Designing a minibinder against isopentenyl-diphosphate delta-isomerase

The target is isopentenyl-diphosphate delta-isomerase from Eubacteriales.

Target sequence: MELWDLLDSQARKTGRTMVRGRPIPSGTFHLVVHIWVKNKRGQYLIQKRAKTVQTMVGLWAITGGSVMAGEESLDAAVRETNEELGLHTMPSQFELVQRLKRRQNFTDIYLLHDKIDVSRLELQKEEVEEVMWASSDKIMKMVREGEFYNYGHEYFRLMFSC

Starting binder: SVDYLRDALRYNRQSFEGLKFIAQQAIRQAIREARSERFRAEAQEILDFVNETDNSEELVEAAMDFIFAYREEEEEERRRRR

Folding the sequences together gives this model.
């Protein structure tokens, strides 16, 4: 079973853990990472969720996942990127753009610049059906049409201004 | 209904607003039918959050929390009738 560290309202580990899939105890949070890969043409690598995922099958989204118990944010960003895309990234390649505080989680948004050789991707087919490069305009159109995860207006404003 | 919401969360063929509406309808119906004040208060808190969110991750998470609470309430009601 996947375990999460429970965090306080300042994103500090409380020393308690929980099992993924249970309600998060009141006053505590978990940590999520999002990874945006940007190429020199200003496009972003997006992925289509596989048919075997639990929710939102076939919806387009960004690379991401939960930070596991005992991990730090950057470790999880590296792990999720390498696992889902078959890349071999190093922590120094990731720029933390922003930490967002949500109702039940903190979300760390990372930017990974395009020195990555995406021609050698090895997708984790249990989670990722396919990938493509998409401009911000295409992503926003997909959001309006229900084809891409809607991360929220302020989220997209933040991402597409950096 | 809860079953319709669960299917929509898995295979979402709706816009964000469509999925949000399905969640709202399921939660509102559960609130109207609730026999437990604890469950009614919990469902209302989730509904209030669903009404405010513009984020798919938050919506899916909240809707899954609701489904979990609803199924627990159904189990407790069955136990009380035995």
């Amino acid at each position: 079973m996947e375990l999460w560290d429970l965090l306080d309202s300042q994103a500090r580990k409380t020393g308690r853990t929980m099992v993924r899939g249970r309600p998060i105890p009141s006053g505590t949070f978990h940590l999520v990472v999002h990874i945006w890969v940007k190429n020199k043409r200003g496009q972003y690598l997006i992925q289509k969720r596989a048919k075997t995922v639990q929710t939102m099958v076939g919806l387009w989204a960004i690379t991401g996942g939960s930070v596991m118990a005992g991990e730090e944010s950057l470790d999880a960003a590296v792990r999720e990127t390498n696992e889902e895309l078959g890349l071999h990234t190093m922590p120094s390649q990731f720029e933390l753009v922003q930490r967002l505080k949500r109702r039940q989680n903190f979300t760390d948004i990372y930017l990974l610049h395009d020195k990555i050789d995406v021609s050698r991707l090895e997708l984790q087919k249990e989670e990722v059906e396919e990938v493509m490069w998409a401009s911000s305009d295409k992503i926003m159109k997909m959001v309006r049409e229900g084809e891409f995860y809607n991360y929220g207006h302020e989220y997209f404003r933040l991402m597409f201004s950096c | 209904s809860v079953d319709y919401l669960r299917d929509a969360l898995r295979y979402n063929r709706q816009s964000f607003e469509g999925l949000k509406f399905i969640a709202q309808q399921a939660i509102r119906q559960a609130i109207r039918e609730a026999r437990s004040e604890r469950f009614r208060a919990e469902a209302q808190e989730i509904l209030d959050f669903v009404n405010e969110t513009d984020n798919s991750e938050e919506l899916v998470e909240a809707a899954m929390d609701f489904i979990f609470a609803y199924r627990e309430e159904e189990e407790e009601e069955r136990r009380r009738r035995r």

All structures and effects on binding described here are computed predictions, not measurements.

Introduce E61R and F68L into the starting binder, our first reference, and what you get is a large decline in predicted binding. In the reference, binder E61 grazes target H30, Q104 and N105, while binder F68 rests on target P23. The variant cannot be placed reliably. Reversing a charge near the arginine-rich target loop may be costly, but the two changes cannot be separated.

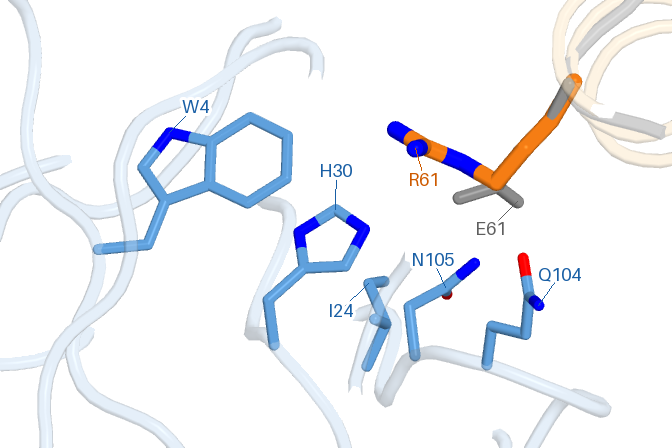
E61R, overlaid on the reference pose near target H30, Q104 and N105, with the old side chain gray, the new one orange and target residues blue. Dashes in these pictures mark polar contacts in a single prediction; the description keeps to bonds found in a majority of the models.

In silico, the affinity of the F16N and F49M variant falls far below the reference, and its pose is uncertain. Binder F16 lies against target N150, and binder F49 against target R103. Aromatic rings offer broad faces to amide and arginine side chains, so giving up either ring could matter.

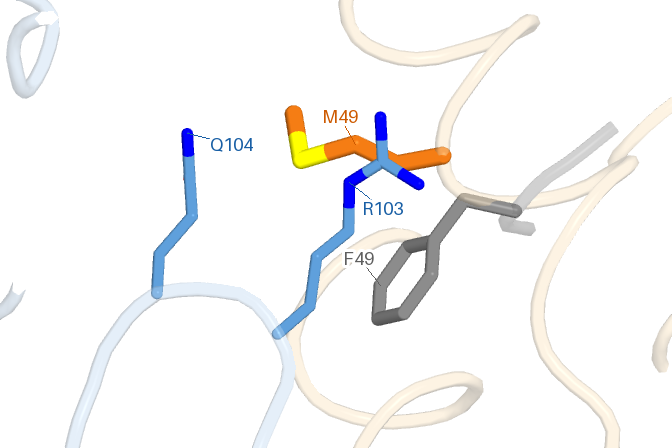
F49M beside target R103 and Q104.

R10K with N12W yields a binder predicted to grip the target less firmly than the reference. Binder K10 keeps the backbone hydrogen bonds to target M56 and V57 but loses the arginine's bonds to the backbone of target V53 and Q54. Binder N12 sits against target M56, which the bulkier tryptophan only brushes. Either loss could contribute.

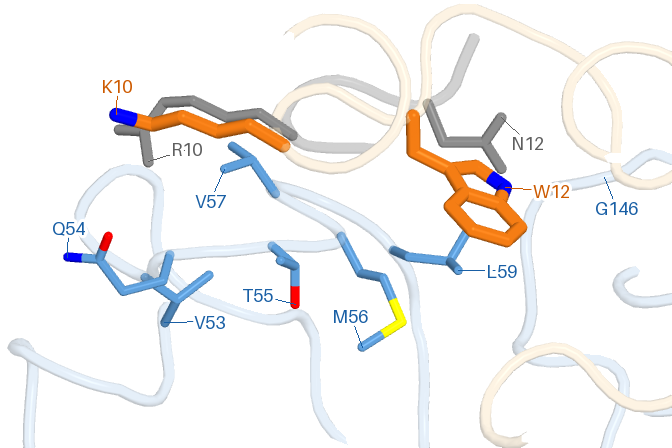
R10K and N12W with target V53, Q54, M56 and V57.

Together, R6Q and D65N are neutral for predicted binding. Binder position 6 has no lasting contact in either form. Binder N65 trades the aspartate's hydrogen bond to target Q104 for contact with target P23. Elsewhere, binder M64 meets target T55 and binder D54 loses a hydrogen bond, so gains and losses may cancel. The reference stays.

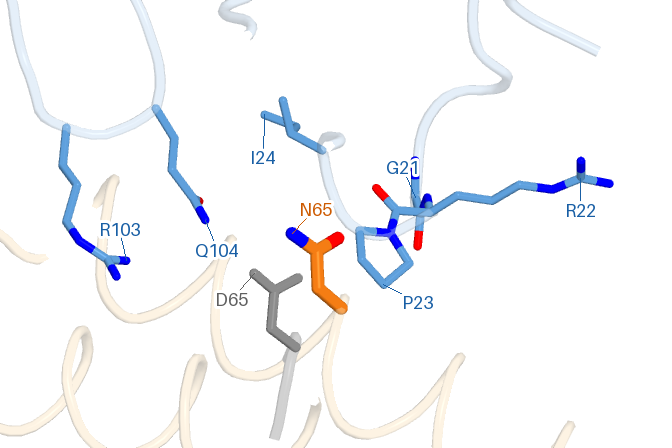
D65N near target P23, R103 and Q104.

For T53V with F68N, the predicted consequence for complex formation is a gain. Binder position 53 stays clear of the target, and N68 gives up the ring's contact with target P23. Binder E58 gains a hydrogen bond to the backbone of target R103, while binder D54 and N55 lose theirs to the target backbone. These contacts do not readily explain the gain. Both changes enter the reference.

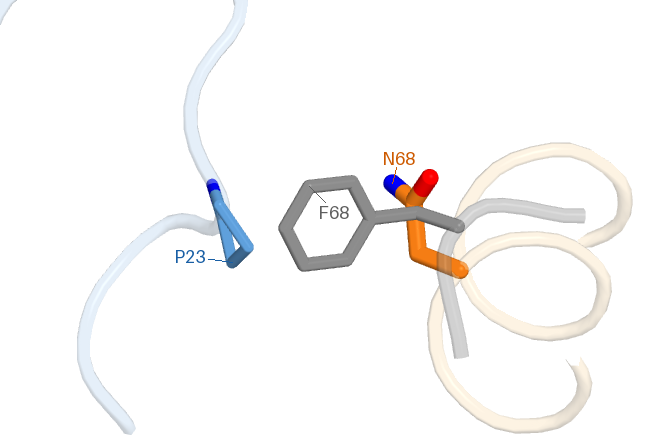
F68N beside target P23.

Mutate the binder with E45D and S56Q, and modelled binding is enhanced. Binder D45 now just reaches target R103, a suitable partner for an acid. Binder Q56, like the serine, lies against target Y149 and N150 and hydrogen-bonds to the N150 backbone. Nearby, binder E57 adds a backbone bond to target N150, and binder N55 and M64 meet target G152 and T55, respectively, although binder F16 and L19 lose contact. The long helix that starts at binder position 56 may be better seated. The pair is carried forward, with neither change credited alone.

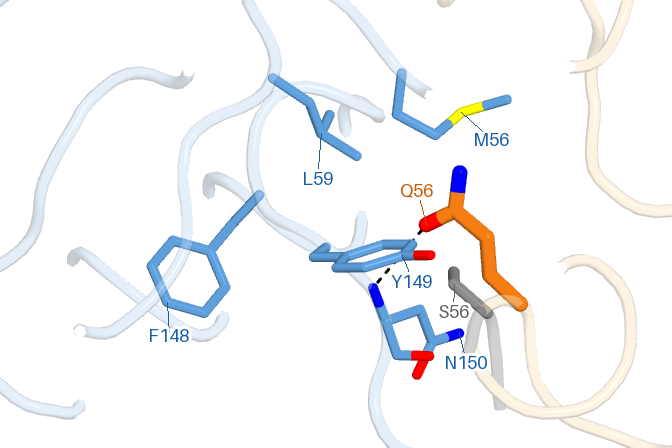
S56Q among target F148, Y149 and N150.

Introduce I46K and E58N, and predicted binding drops steeply from this reference. Binder K46 loses the isoleucine's faint contact with target R103. Binder E58 has a salt bridge to target R102, which neutral N58 cannot form, and the asparagine only skims the two arginines. Removing an acid and adding a base plausibly both suit this positive patch poorly.

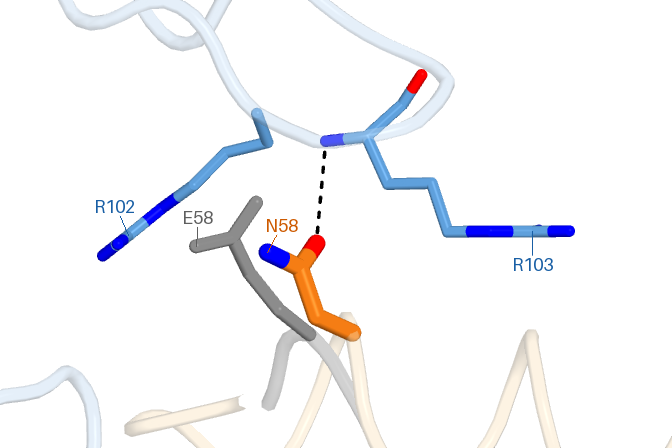
E58N facing target R102 and R103.

In silico, the A69I variant's affinity is on par with the reference. The larger binder side chain turns a glancing contact with target P23 into a fuller one, but binder D65 and R71 lose hydrogen bonds to the backbone of target I24 and G21, respectively. The extra nonpolar contact seems to bring no net benefit, and alanine stays.

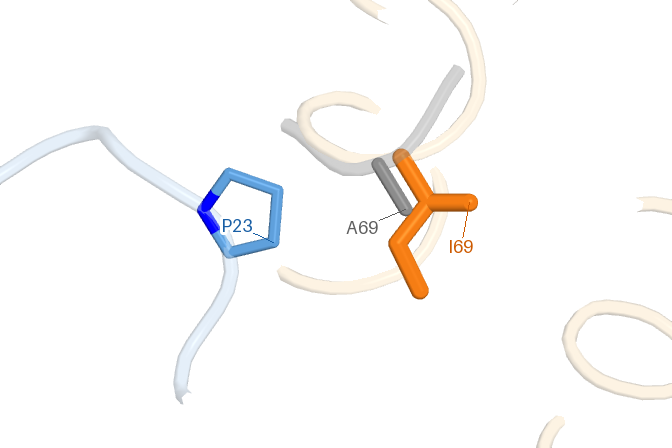
A69I beside target P23.

R10A yields a binder expected to hold the target about as firmly as the reference does. Binder A10 loses the arginine's hydrogen bonds to the backbone of target K51 and V53 and its packing against target V57, yet keeps its own backbone bonds to target M56 and V57. The main chain therefore appears to do the important work, which casts some suspicion on N12W in the earlier round. The reference retains R10.

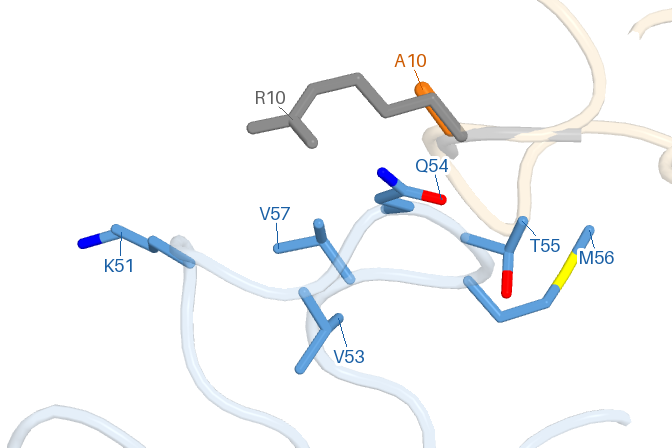
R10A with target K51, V53, M56 and V57.

The combination of Y11A and E57I badly hurts predicted binding. Binder A11 no longer reaches target V57. Binder I57 still touches target Y149 and Y151, but lacks the glutamate's hydrogen bond to target H34, salt bridge to target R102 and backbone bond to target N150. The pose shifts, and binder L9 loses its backbone bond to target M56. Two separate parts of the interface are disturbed, so the cause is ambiguous.

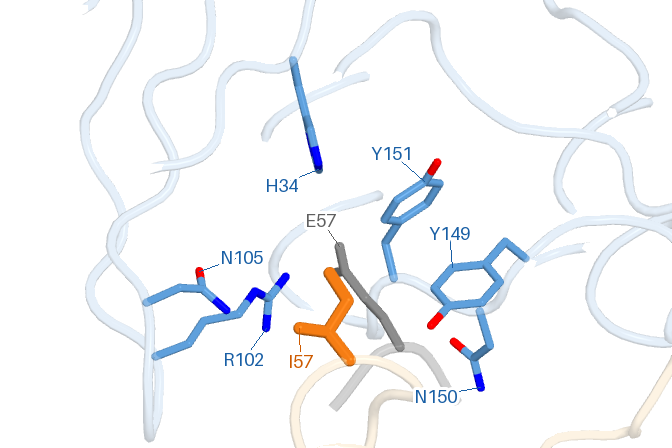
E57I among target H34, R102, Y149 and Y151.

With N55Y, the computed effect on complex formation is a gain. Binder Y55 keeps the asparagine's contacts with target Y151 and G152, and also lies against target R102 and hydrogen-bonds to it. Tyrosine suits an arginine, offering both a flat ring and a hydroxyl. This apparently outweighs the loss of binder E58's salt bridge and of a backbone bond from binder Q56. The credit belongs to this single change, which joins the reference.

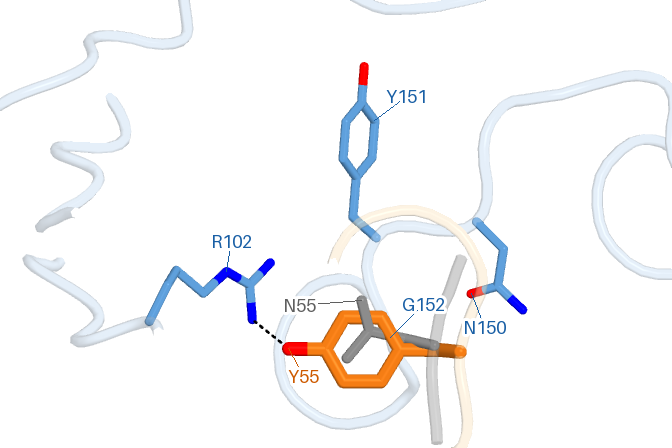
N55Y with target R102, Y151 and G152.

In the E57Y mutant, predicted binding is preserved. Binder Y57 replaces the salt bridge to target R102 with packing, while keeping the contacts with target Y149 and Y151 and the backbone bond to target N150. A charge is apparently optional here, at least with Y55 present. The reference keeps E57.

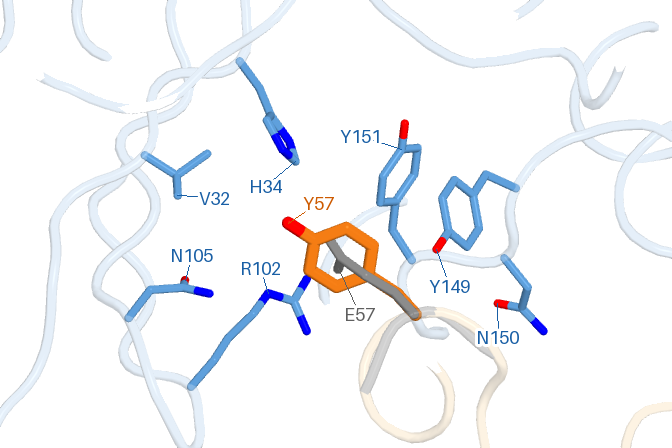
E57Y among target R102, Y149, N150 and Y151.

Introduce E57D and E61L, and the result is a sharp decline in predicted binding, with no trustworthy pose. Aspartate keeps binder E57's charge but has less reach toward target R102. Binder E61 only grazes target Q104, yet both variants that replace it fare very badly. Its charge may matter more than its contacts suggest, though it is never changed alone.

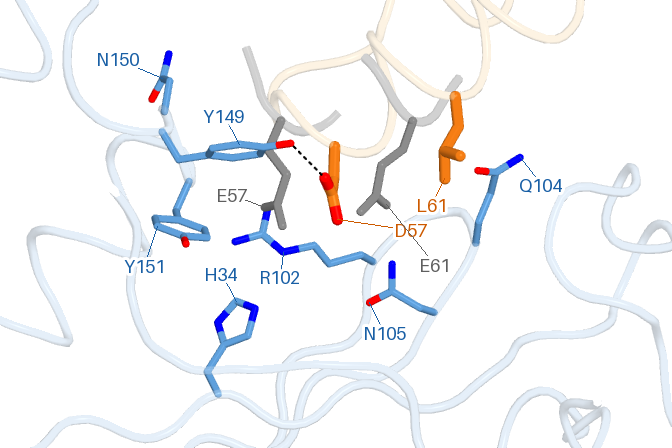
E57D and E61L near target R102, Q104, Y149 and Y151.

In silico, F49W with E57V leaves affinity roughly level with the reference, which is unchanged. Binder W49 covers target Q104 as well as R103. Binder V57 keeps the contacts with target Y149 and Y151 and the backbone bond to target N150. Target R102 loses binder residues 55 and 57 as partners but gains a salt bridge from binder E61, possibly compensating. Since a branched nonpolar residue fits here, Y11A becomes a stronger suspect in the E57I round.

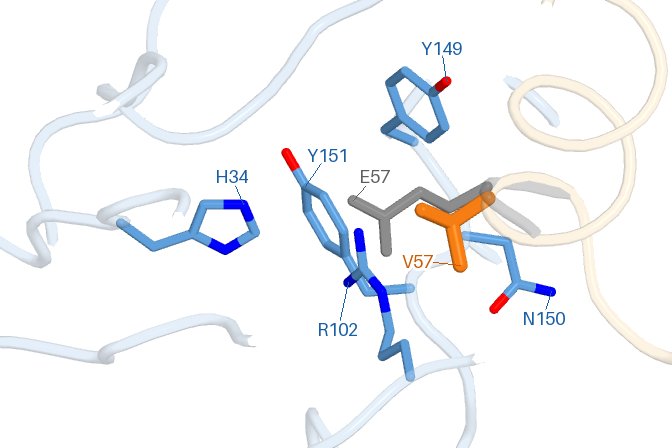
E57V among target R102, Y149, N150 and Y151.

R10K with E58F yields a binder predicted to grip far less firmly, and its placement is unresolved. In the reference, binder E58 lies along target R102 and hydrogen-bonds to the backbone of target R103, a bond that a phenylalanine side chain cannot make. Because binder position 10 tolerates alanine, E58F is the likelier cause, although lysine is never tested alone.

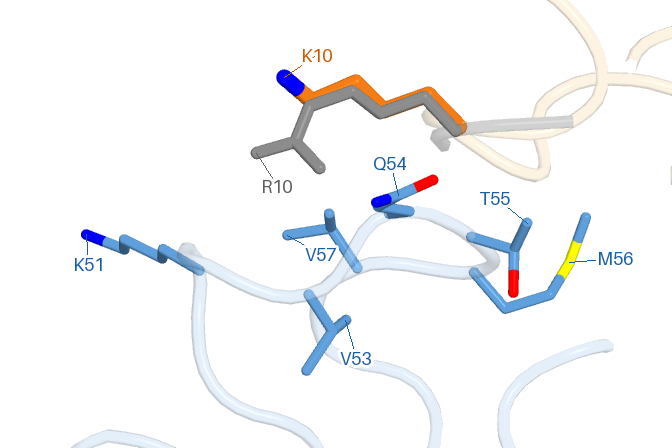
R10K with target K51, V53, M56 and V57.

The Y55P and D65E changes severely hurt predicted binding and leave no dependable pose. Proline removes binder Y55's ring and hydroxyl from target R102 and constrains the backbone just before the helix. Binder D65 forms a salt bridge with target R103 and hydrogen bonds to target Q104 and the I24 backbone, an arrangement that a longer glutamate might not fit. Either could be responsible.

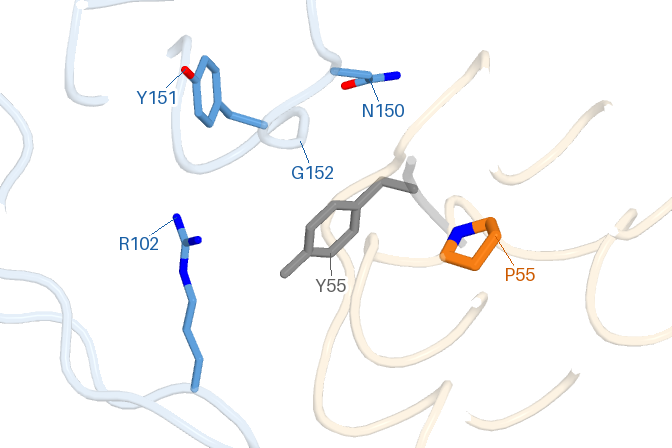
Y55P with target R102, Y151 and G152.

The best design is thus the reference established by N55Y, carrying E45D, T53V, N55Y, S56Q and F68N. It is predicted to bind far better than the start, with a confidently modelled interface.

Final binder: SVDYLRDALRYNRQSFEGLKFIAQQAIRQAIREARSERFRAEAQDILDFVNEVDYQEELVEAAMDFINAYREEEEEERRRRR

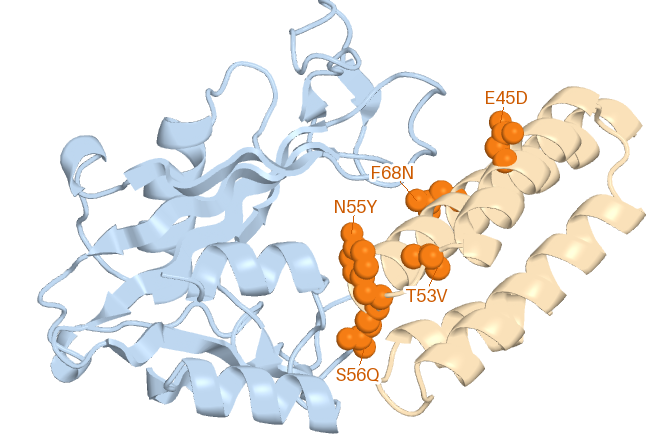
The final complex, with the target pale blue, the binder pale orange and side chains that differ from the start shown as orange spheres.

The predictions favor a binder that meets target R102 and R103 with aromatic and acidic side chains. Tyrosine at binder position 55 has the clearest support. An aromatic ring at binder 49 and acids at 58, 61 and 65 also look worth keeping, although that evidence comes from paired changes and an earlier reference tolerates asparagine at 65. Binder Q56 and E57 hold the target's Y149 to Y151 stretch, where position 57 accepts tyrosine, or valine alongside W49, perhaps because the packing and backbone bond survive.

Around target M56 and V57, the predictions favor preserving the backbone bonds from binder positions 9 and 10, and probably the side chains of Y11 and N12, while the arginine at 10 is dispensable. Binder V60 and M64 supply nonpolar contact at target T55. In the final model, binder N68 hydrogen-bonds to the backbone of target G21 and binder E72 pairs with target R22, but extra bulk against target P23 brings no predicted gain. The changes to be wary of are stripping acids or rings from the face that meets the target's arginines, adding positive charge there, and putting proline at binder position 55.